Side-chain requirements of a nanobody against a DUF3263 protein

The target is a DUF3263 domain-containing protein from Actinomycetes, with the sequence: MTTDGHQPLSERDRAIIRAAAGTHRDASEELAALTYASGMSLAKTWQRLAELMADQEAWEAEPVAMDLLQRRRRATGARGRRRSTSGA

Its site is largely helical, with some loop residues, and combines nonpolar side chains with charged ones. The binder is a nanobody, numbered sequentially along the chain rather than by an antibody scheme, and begins as: QVQLVESGGGVVQTGDSLMLSCTVSGHTSSTATYGWFRQTPRKQREFVAAIILSLGITIYGNSVKGRFTVSRDNAKNMVYLRMNSLKPEDTAVYFCAVGSSTLILAALFGDYDYWGQGTQVTVSS

A model of the two together, with the target as the first chain:
Amino acid sequence: MTTDGHQPLSERDRAIIRAAAGTHRDASEELAALTYASGMSLAKTWQRLAELMADQEAWEAEPVAMDLLQRRRRATGARGRRRSTSGA
Amino acid sequence: QVQLVESGGGVVQTGDSLMLSCTVSGHTSSTATYGWFRQTPRKQREFVAAIILSLGITIYGNSVKGRFTVSRDNAKNMVYLRMNSLKPEDTAVYFCAVGSSTLILAALFGDYDYWGQGTQVTVSS
């Protein structure tokens, strides 16, 4: 059931979310997976992914993948609390 | 000992340009990733821009694309953020960061080993 306000996610959108949530050997493999899923440049793919991560319908359509992405985001946020403050 | 020091912040007017610098000492790697993030007092840290050396690419946050440019001077081990067409919503403390190896999304989410202290940018209407 679609609530008023947003259209259903495209298959391309879902592929982008799933590729983003996947595990990748290195940045080159990650780039290839993301751009293959989207059919767009990395810049446009990231732009779309950022929109999808804020989109309620995307969360409803791909809850497992979105949860993995959010957990990954939160984990890096916790690690990012460390700061370089020393001068030797 | 790794240190990052941002400089170049200040108070400017809407529409102005400003260039931030980040001096990176004690860290070199051909696979380093450098990032710029910003934070306001009320909100969590926002991704601004990154350079991923292993891929030779730059990536920008959606709110700054087309207005900001990140670049690096390898010889001086400095990273720059040129900010054009500044708006009041760009007001924030800007941080630079470096990581030794990172996946693209990790770099966007803030998975960096070392962070600077930040420099304030304030854009008046």
């Amino acid at each position: 059931m679609t609530t008023d306000g947003h259209q259903p996610l495209s298959e391309r959108d879902r592929a982008i979310i799933r590729a983003a949530a996947g595990t990748h050997r290195d940045a080159s493999e990650e780039l290839a997976a993301l751009t293959y899923a989207s059919g767009m440049s990395l810049a446009k793919t990231w732009q779309r992914l950022a929109e999808l991560m804020a989109d309620q319908e995307a969360w409803e359509a791909e809850p497992v993948a979105m949860d993995l992405l959010q957990r990954r985001r939160r984990a890096t946020g916790a690690r990012g609390r460390r700061r370089s403050t020393s001068g030797a | 000992q790794v240190q990052l020091v941002e400089s170049g912040g200040g108070v400017v007017q809407t529409g102005d340009s400003l260039m931030l610098s980040c001096t990176v000492s004690g860290h070199t790697s051909s696979t380093a990733t450098y990032g710029w993030f910003r934070q306001t007092p009320r909100k969590q840290r926002e991704f601004v821009a990154a350079i991923i050396l292993s891929l030779g690419i730059t990536i920008y946050g959606n709110s700054v694309k087309g207005r900001f440019t990140v670049s690096r001077d390898n010889a001086k081990n400095m990273v720059y953020l040129r900010m054009n067409s500044l708006k009041p919503e760009d007001t924030a403390v800007y941080f630079c960061a470096v990581g030794s190896s990172t996946l693209i999304l990790a770099a966007l989410f803030g998975d960096y080993d070392y962070w600077g202290q930040g420099t304030q940018v304030t854009v008046s209407s």

All structures and outcomes here are computed, and none has been measured in the laboratory. Each design changes the binder and is compared with the baseline, the best design up to that point.

The first design changes Asp113 to His in CDR3, where the aspartate forms a salt bridge with target Arg79. It ranks far lower, and the binder can no longer be placed reliably. Losing a negative charge beside the arginine is a likely cause.

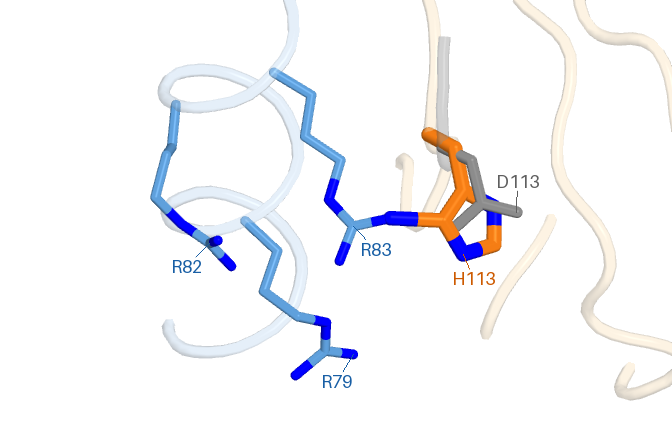
Asp113 to His near target Arg79, Arg82 and Arg83, with the old side chain gray, the new one orange and target residues blue. Dashes in these pictures mark polar contacts in a single prediction; the text goes by what most predictions agree on, which may be fewer bonds.

The next pairs Ile104 to Leu with Asp113 to Asn, again replacing the partner of target Arg79. Ile104, also in CDR3, lies against target Glu30, Leu31 and Leu42, and its backbone hydrogen-bonds to Glu30. The pair is predicted to be very harmful. No dependable complex emerges, and the lost charge may be enough to explain this.

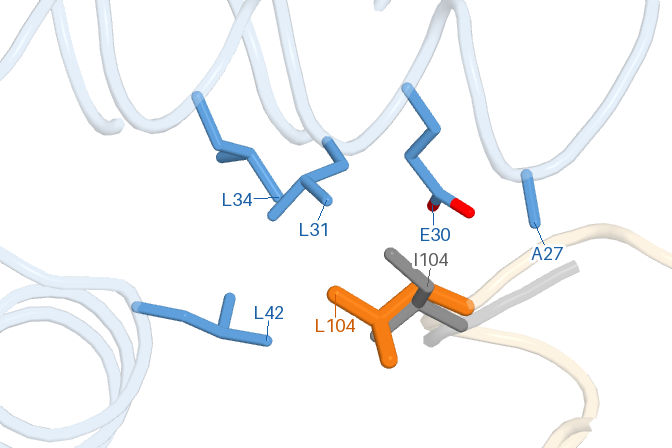
Ile104 to Leu among target Glu30, Leu31 and Leu42.

Thr33 to Asn alters a CDR1 residue with no lasting target contact. The modelled interaction gets stronger, and Asn33 enters the baseline. The asparagine has no steady partner on the target either, so contacts do not explain the gain.

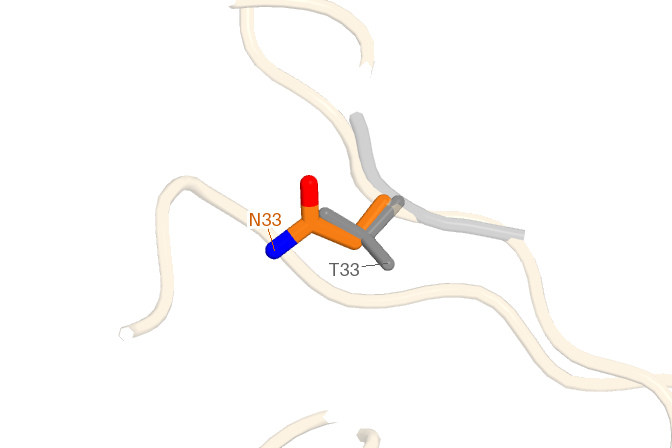
Thr33 to Asn, with no target residue near enough to draw.

In CDR3, Ser100 to Lys accompanies Leu108 to Ile. The serine makes no stable target contact, while the leucine rests on target Trp46. Together they are expected to enhance affinity, and both are kept. Lys100 finds no partner and Ile108 stays on Trp46. Binder Lys65 gains a hydrogen bond to target Gln47, while other CDR3 residues lose packing on target Ala27 and Trp46. Neither change can be credited alone.

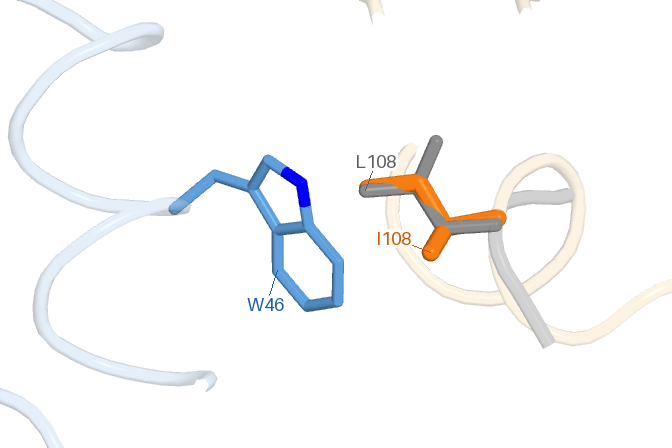
Leu108 to Ile beside target Trp46.

Leu105 to Arg replaces a CDR3 residue that touches target Ala20 and Leu49 and bonds through its backbone to Glu30. The modelled interaction gets much weaker. The arginine hydrogen-bonds to the target backbone at Ala20 and Gly22 but lies against target Arg72, where repulsion probably outweighs that gain. Binder Tyr60 and Lys65 also lose their hydrogen bonds to the target.

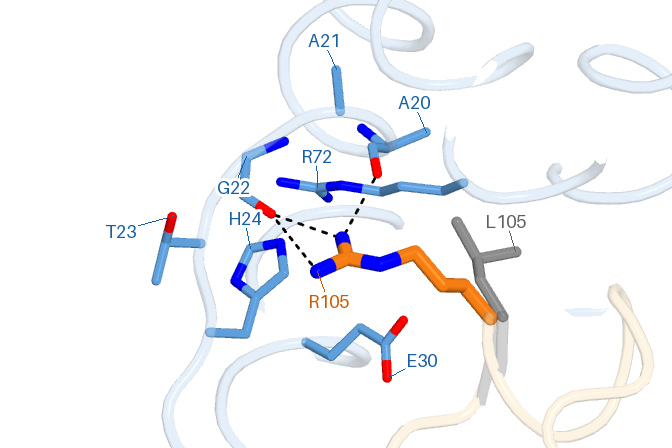
Leu105 to Arg near target Ala20, Gly22, Glu30 and Arg72.

Another design combines Leu103 to Phe with Leu105 to Tyr. Leu103 lies along target His24, Asp26 and Glu30, and Leu105 meets target Ala20 and Leu49. This design ranks lower. Phe103 adds target Arg25, but Tyr105 leaves its nonpolar partners for target Arg72, and the bonds from binder Tyr60 and Lys65 disappear again. The rings may fit less well than the leucines.

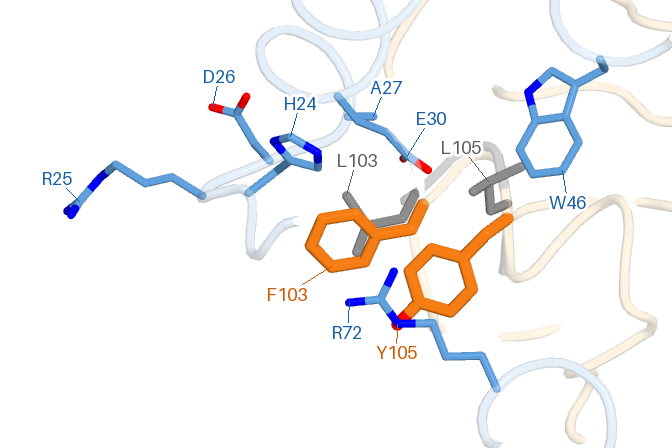
Leu103 to Phe and Leu105 to Tyr with target His24, Arg25, Glu30 and Arg72.

Leu103 to Gly and Leu105 to Phe replace the same two leucines, with the same starting contacts. A large reduction in affinity is expected. Gly103 only grazes target Ala27 and Glu30, while Phe105 keeps target Leu49 but loses Ala20. Removing the side chain that covers the target loop plausibly contributes.

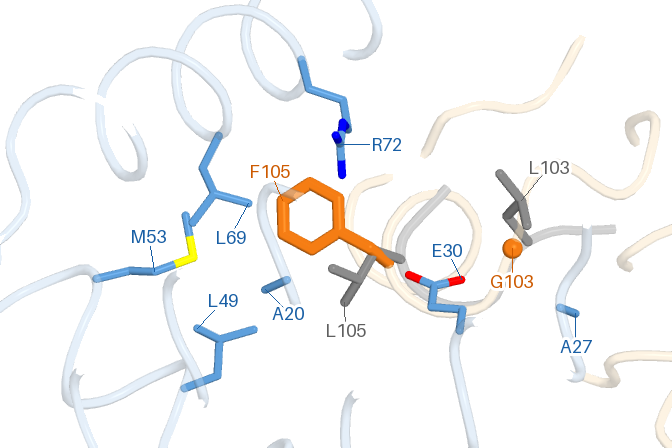
Leu103 to Gly and Leu105 to Phe with target Ala20, Ala27, Glu30 and Leu49.

Leu105 to Phe, at the contact with target Ala20 and Leu49, is next joined by Phe109 to His. Phe109, in CDR3, sits against target Met53, Arg72 and Arg73. The combination ranks far lower. Phe105 now lies on the two arginines, and His109 touches target Arg73 and Thr76. Both positions give up nonpolar partners, which may account for the loss.

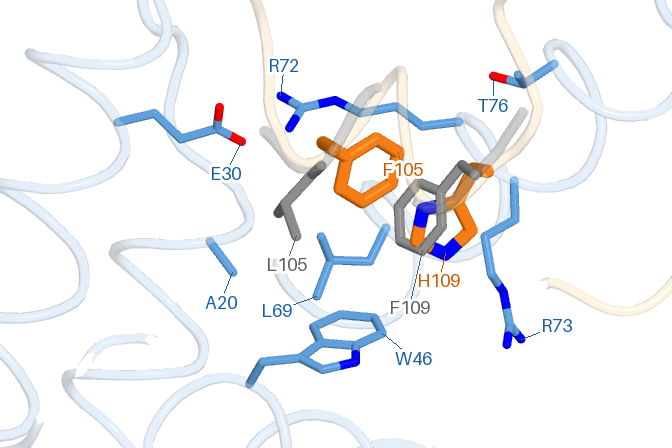
Leu105 to Phe and Phe109 to His near target Ala20, Arg72, Arg73 and Thr76.

Tyr114 to Gln alters a CDR3 residue that just brushes target Arg83. The change is predicted to be harmless, though it is not carried forward. Gln114 has no steady target contact, suggesting that the ring adds little to the interface.

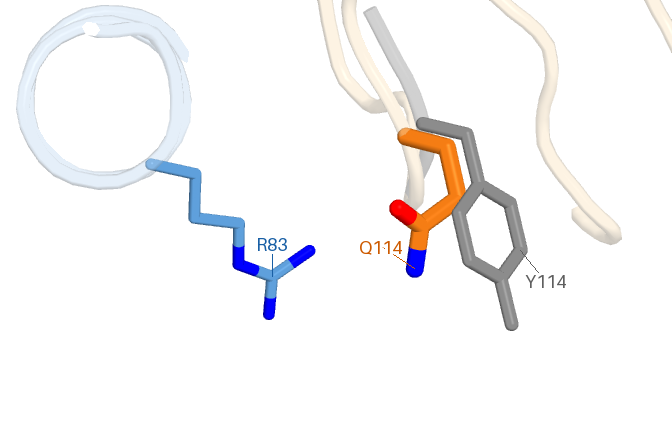
Tyr114 to Gln beside target Arg83.

Ile57 to Val, in CDR2, comes with Tyr114 to Phe. The old residues make only glancing contact with target Leu42 and Arg83, respectively. The design ranks higher and becomes the baseline. Val57 still skims Leu42 and Phe114 has no lasting partner, so the contacts reveal neither the reason nor the change responsible.

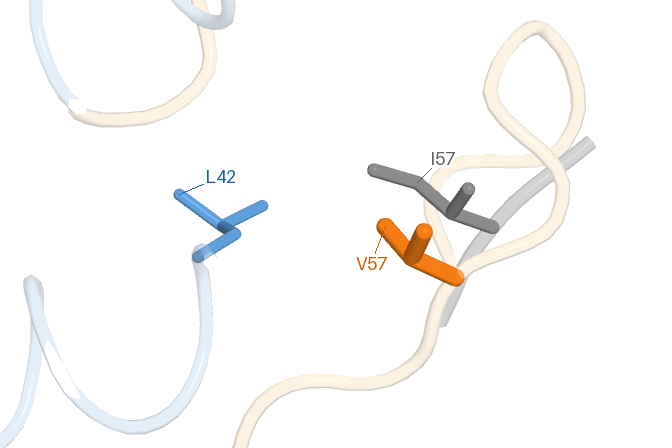
Ile57 to Val beside target Leu42.

Phe109 to Tyr is then combined with Asp111 to Ser. In this baseline Phe109 contacts target Met53, Arg72, Arg73 and Thr76, and Asp111 forms a salt bridge with target Arg79. The modelled interaction gets weaker. Tyr109 trades Met53 and Arg72 for target Trp46, and Ser111 scarcely reaches Thr76. Either the altered packing or the missing salt bridge could be responsible.

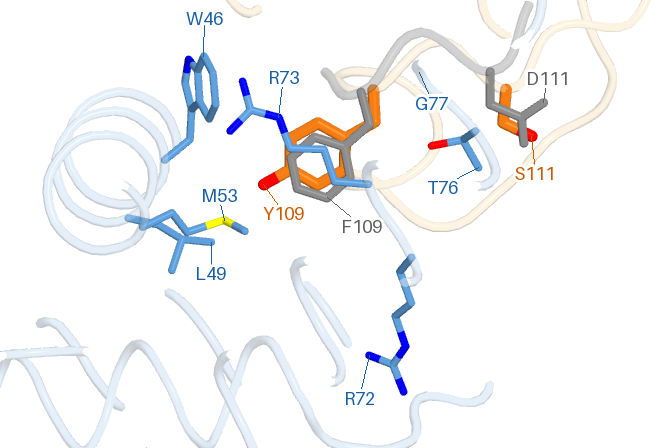
Phe109 to Tyr and Asp111 to Ser with target Trp46, Met53, Arg73 and Thr76.

Phe109 to Leu, made alone, replaces the ring that spans those four target residues. It is expected to reduce affinity. The leucine keeps target Arg72 and Arg73 and makes a backbone hydrogen bond to Thr76, but misses Met53, while binder Leu105 loses target Ala20. Leucine, tyrosine and histidine all lose Met53, suggesting that a plain nonpolar ring fits best.

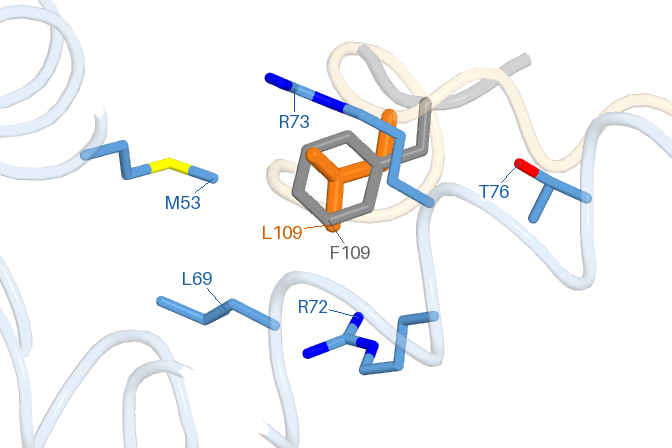
Phe109 to Leu among target Met53, Arg72, Arg73 and Thr76.

Leu55 to Val shortens a CDR2 side chain resting on target Ala27 and Leu31. The ranking is about the same, and the baseline keeps leucine. Valine retains both partners and adds target Ser28, so a smaller nonpolar group appears sufficient.

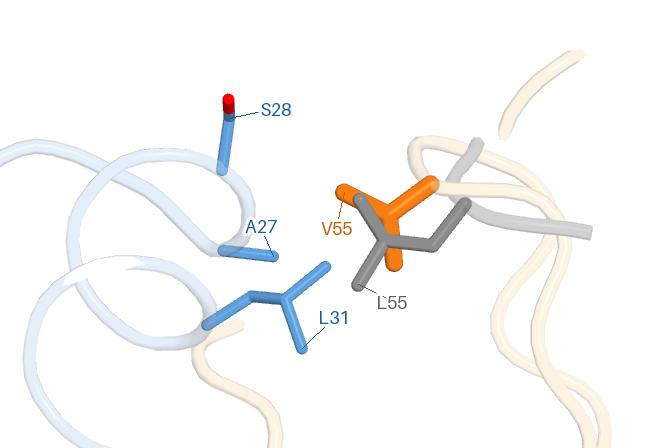
Leu55 to Val against target Ala27, Ser28 and Leu31.

Ser54 to His and Leu55 to Ser address the same patch, where Ser54 lightly touches target Ala27 and Leu55 covers Ala27 and Leu31. They are predicted to be very harmful. His54 has no stable contact, and Ser55 only skims target Ala27 and Ser28. The binder shifts, bringing its Ile52 and Thr102 to Ala27 while its Ile59 and Tyr60 lose target Trp46. Since valine is tolerated, lost nonpolar packing at 55 is a plausible cause, although His54 may contribute.

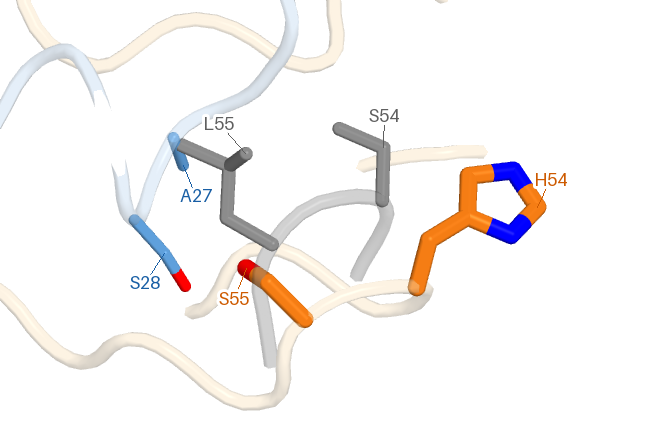
Ser54 to His and Leu55 to Ser near target Ala27 and Ser28, with the old binder overlaid on the new pose.

Leu103 to Ile moves a branch in the side chain lying along target His24, Asp26 and Glu30. Predicted affinity falls sharply. Ile103 keeps the first two contacts but loses Glu30, which suggests that shape matters here as well as hydrophobicity.

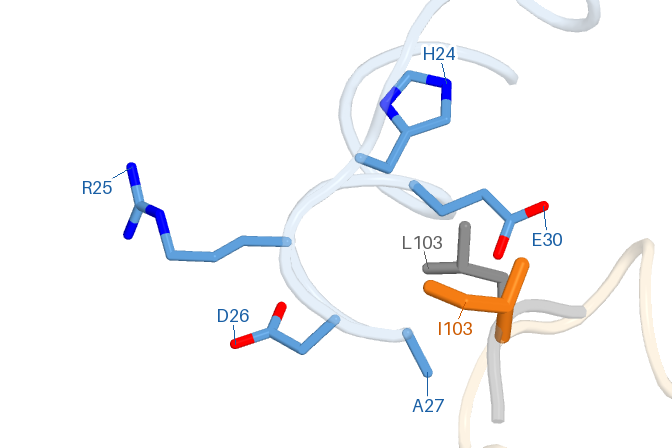
Leu103 to Ile beside target His24, Asp26 and Glu30.

Ile104 to Leu and Leu105 to Ala alter both residues whose backbones bond to target Glu30. Ile104 also touches target Leu31 and Leu42, and Leu105 now meets target Ala20, Trp46 and Leu49. The design ranks far lower, with no reliable placement on the target. Alanine is probably too small to fill the leucine's space, though the effect of Leu104 cannot be separated.

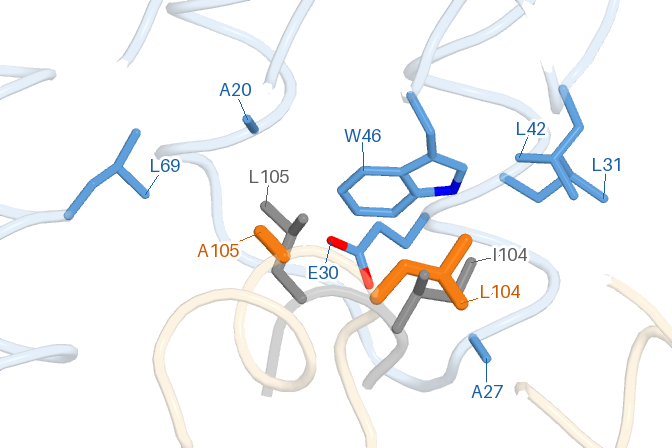
Ile104 to Leu and Leu105 to Ala with target Ala20, Glu30, Leu31, Leu42 and Trp46.

Ile108 to Val removes one carbon from a side chain resting on target Trp46. The change is predicted to be harmful. Valine still contacts the tryptophan, but may cover less of its broad ring.

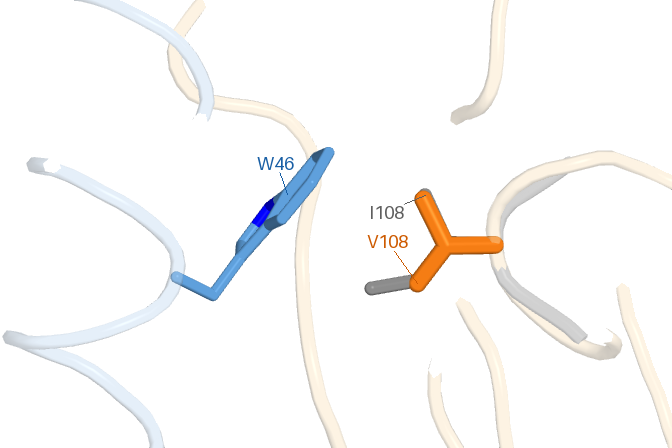
Ile108 to Val beside target Trp46.

The best design overall carries Thr33 to Asn, Ile57 to Val, Ser100 to Lys, Leu108 to Ile and Tyr114 to Phe. It ranks far above the start and has a confidently predicted interface. Its sequence is: QVQLVESGGGVVQTGDSLMLSCTVSGHTSSTANYGWFRQTPRKQREFVAAIILSLGVTIYGNSVKGRFTVSRDNAKNMVYLRMNSLKPEDTAVYFCAVGKSTLILAAIFGDYDFWGQGTQVTVSS

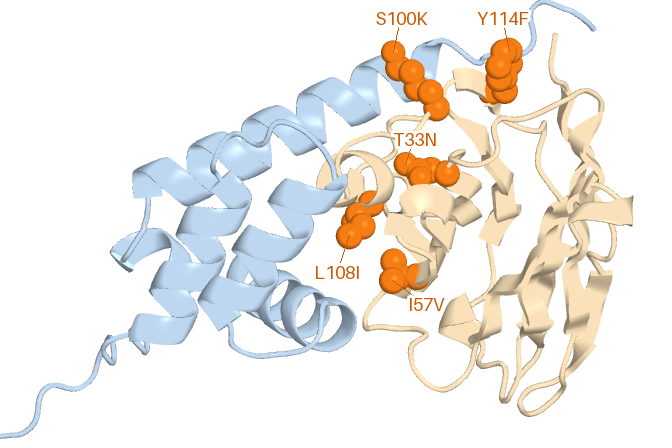
The final complex, with the target pale blue, the binder pale orange and side chains that differ from the start as orange spheres.

The predictions favor an interface carried by closely fitted nonpolar residues in CDR3. Binder Leu103 lies along target His24, Asp26 and Glu30, Ile104 on target Leu31 and Leu42, and Leu105 on target Ala20, Trp46 and Leu49, with the backbones of 104 and 105 bonded to Glu30. Isoleucine at 108 suits target Trp46, and phenylalanine at 109 reaches target Met53. Leucine or valine serves at 55, while binder Phe47, Ile59 and Tyr60 add contacts with Trp46.

Aspartates are favored at 111 and 113, near the target's arginines, although in the final model only Asp111 bridges to Arg79 and Asp113 bonds to Arg83 through its backbone. Positions 33, 57, 100 and 114, which have little target contact, offer room for variation. The predictions argue against removing the aspartates, reshaping Leu103, placing charged, aromatic or very small residues at 105, shrinking 108 or 109, or making 55 polar, with the caution that several of these lessons rest on paired changes.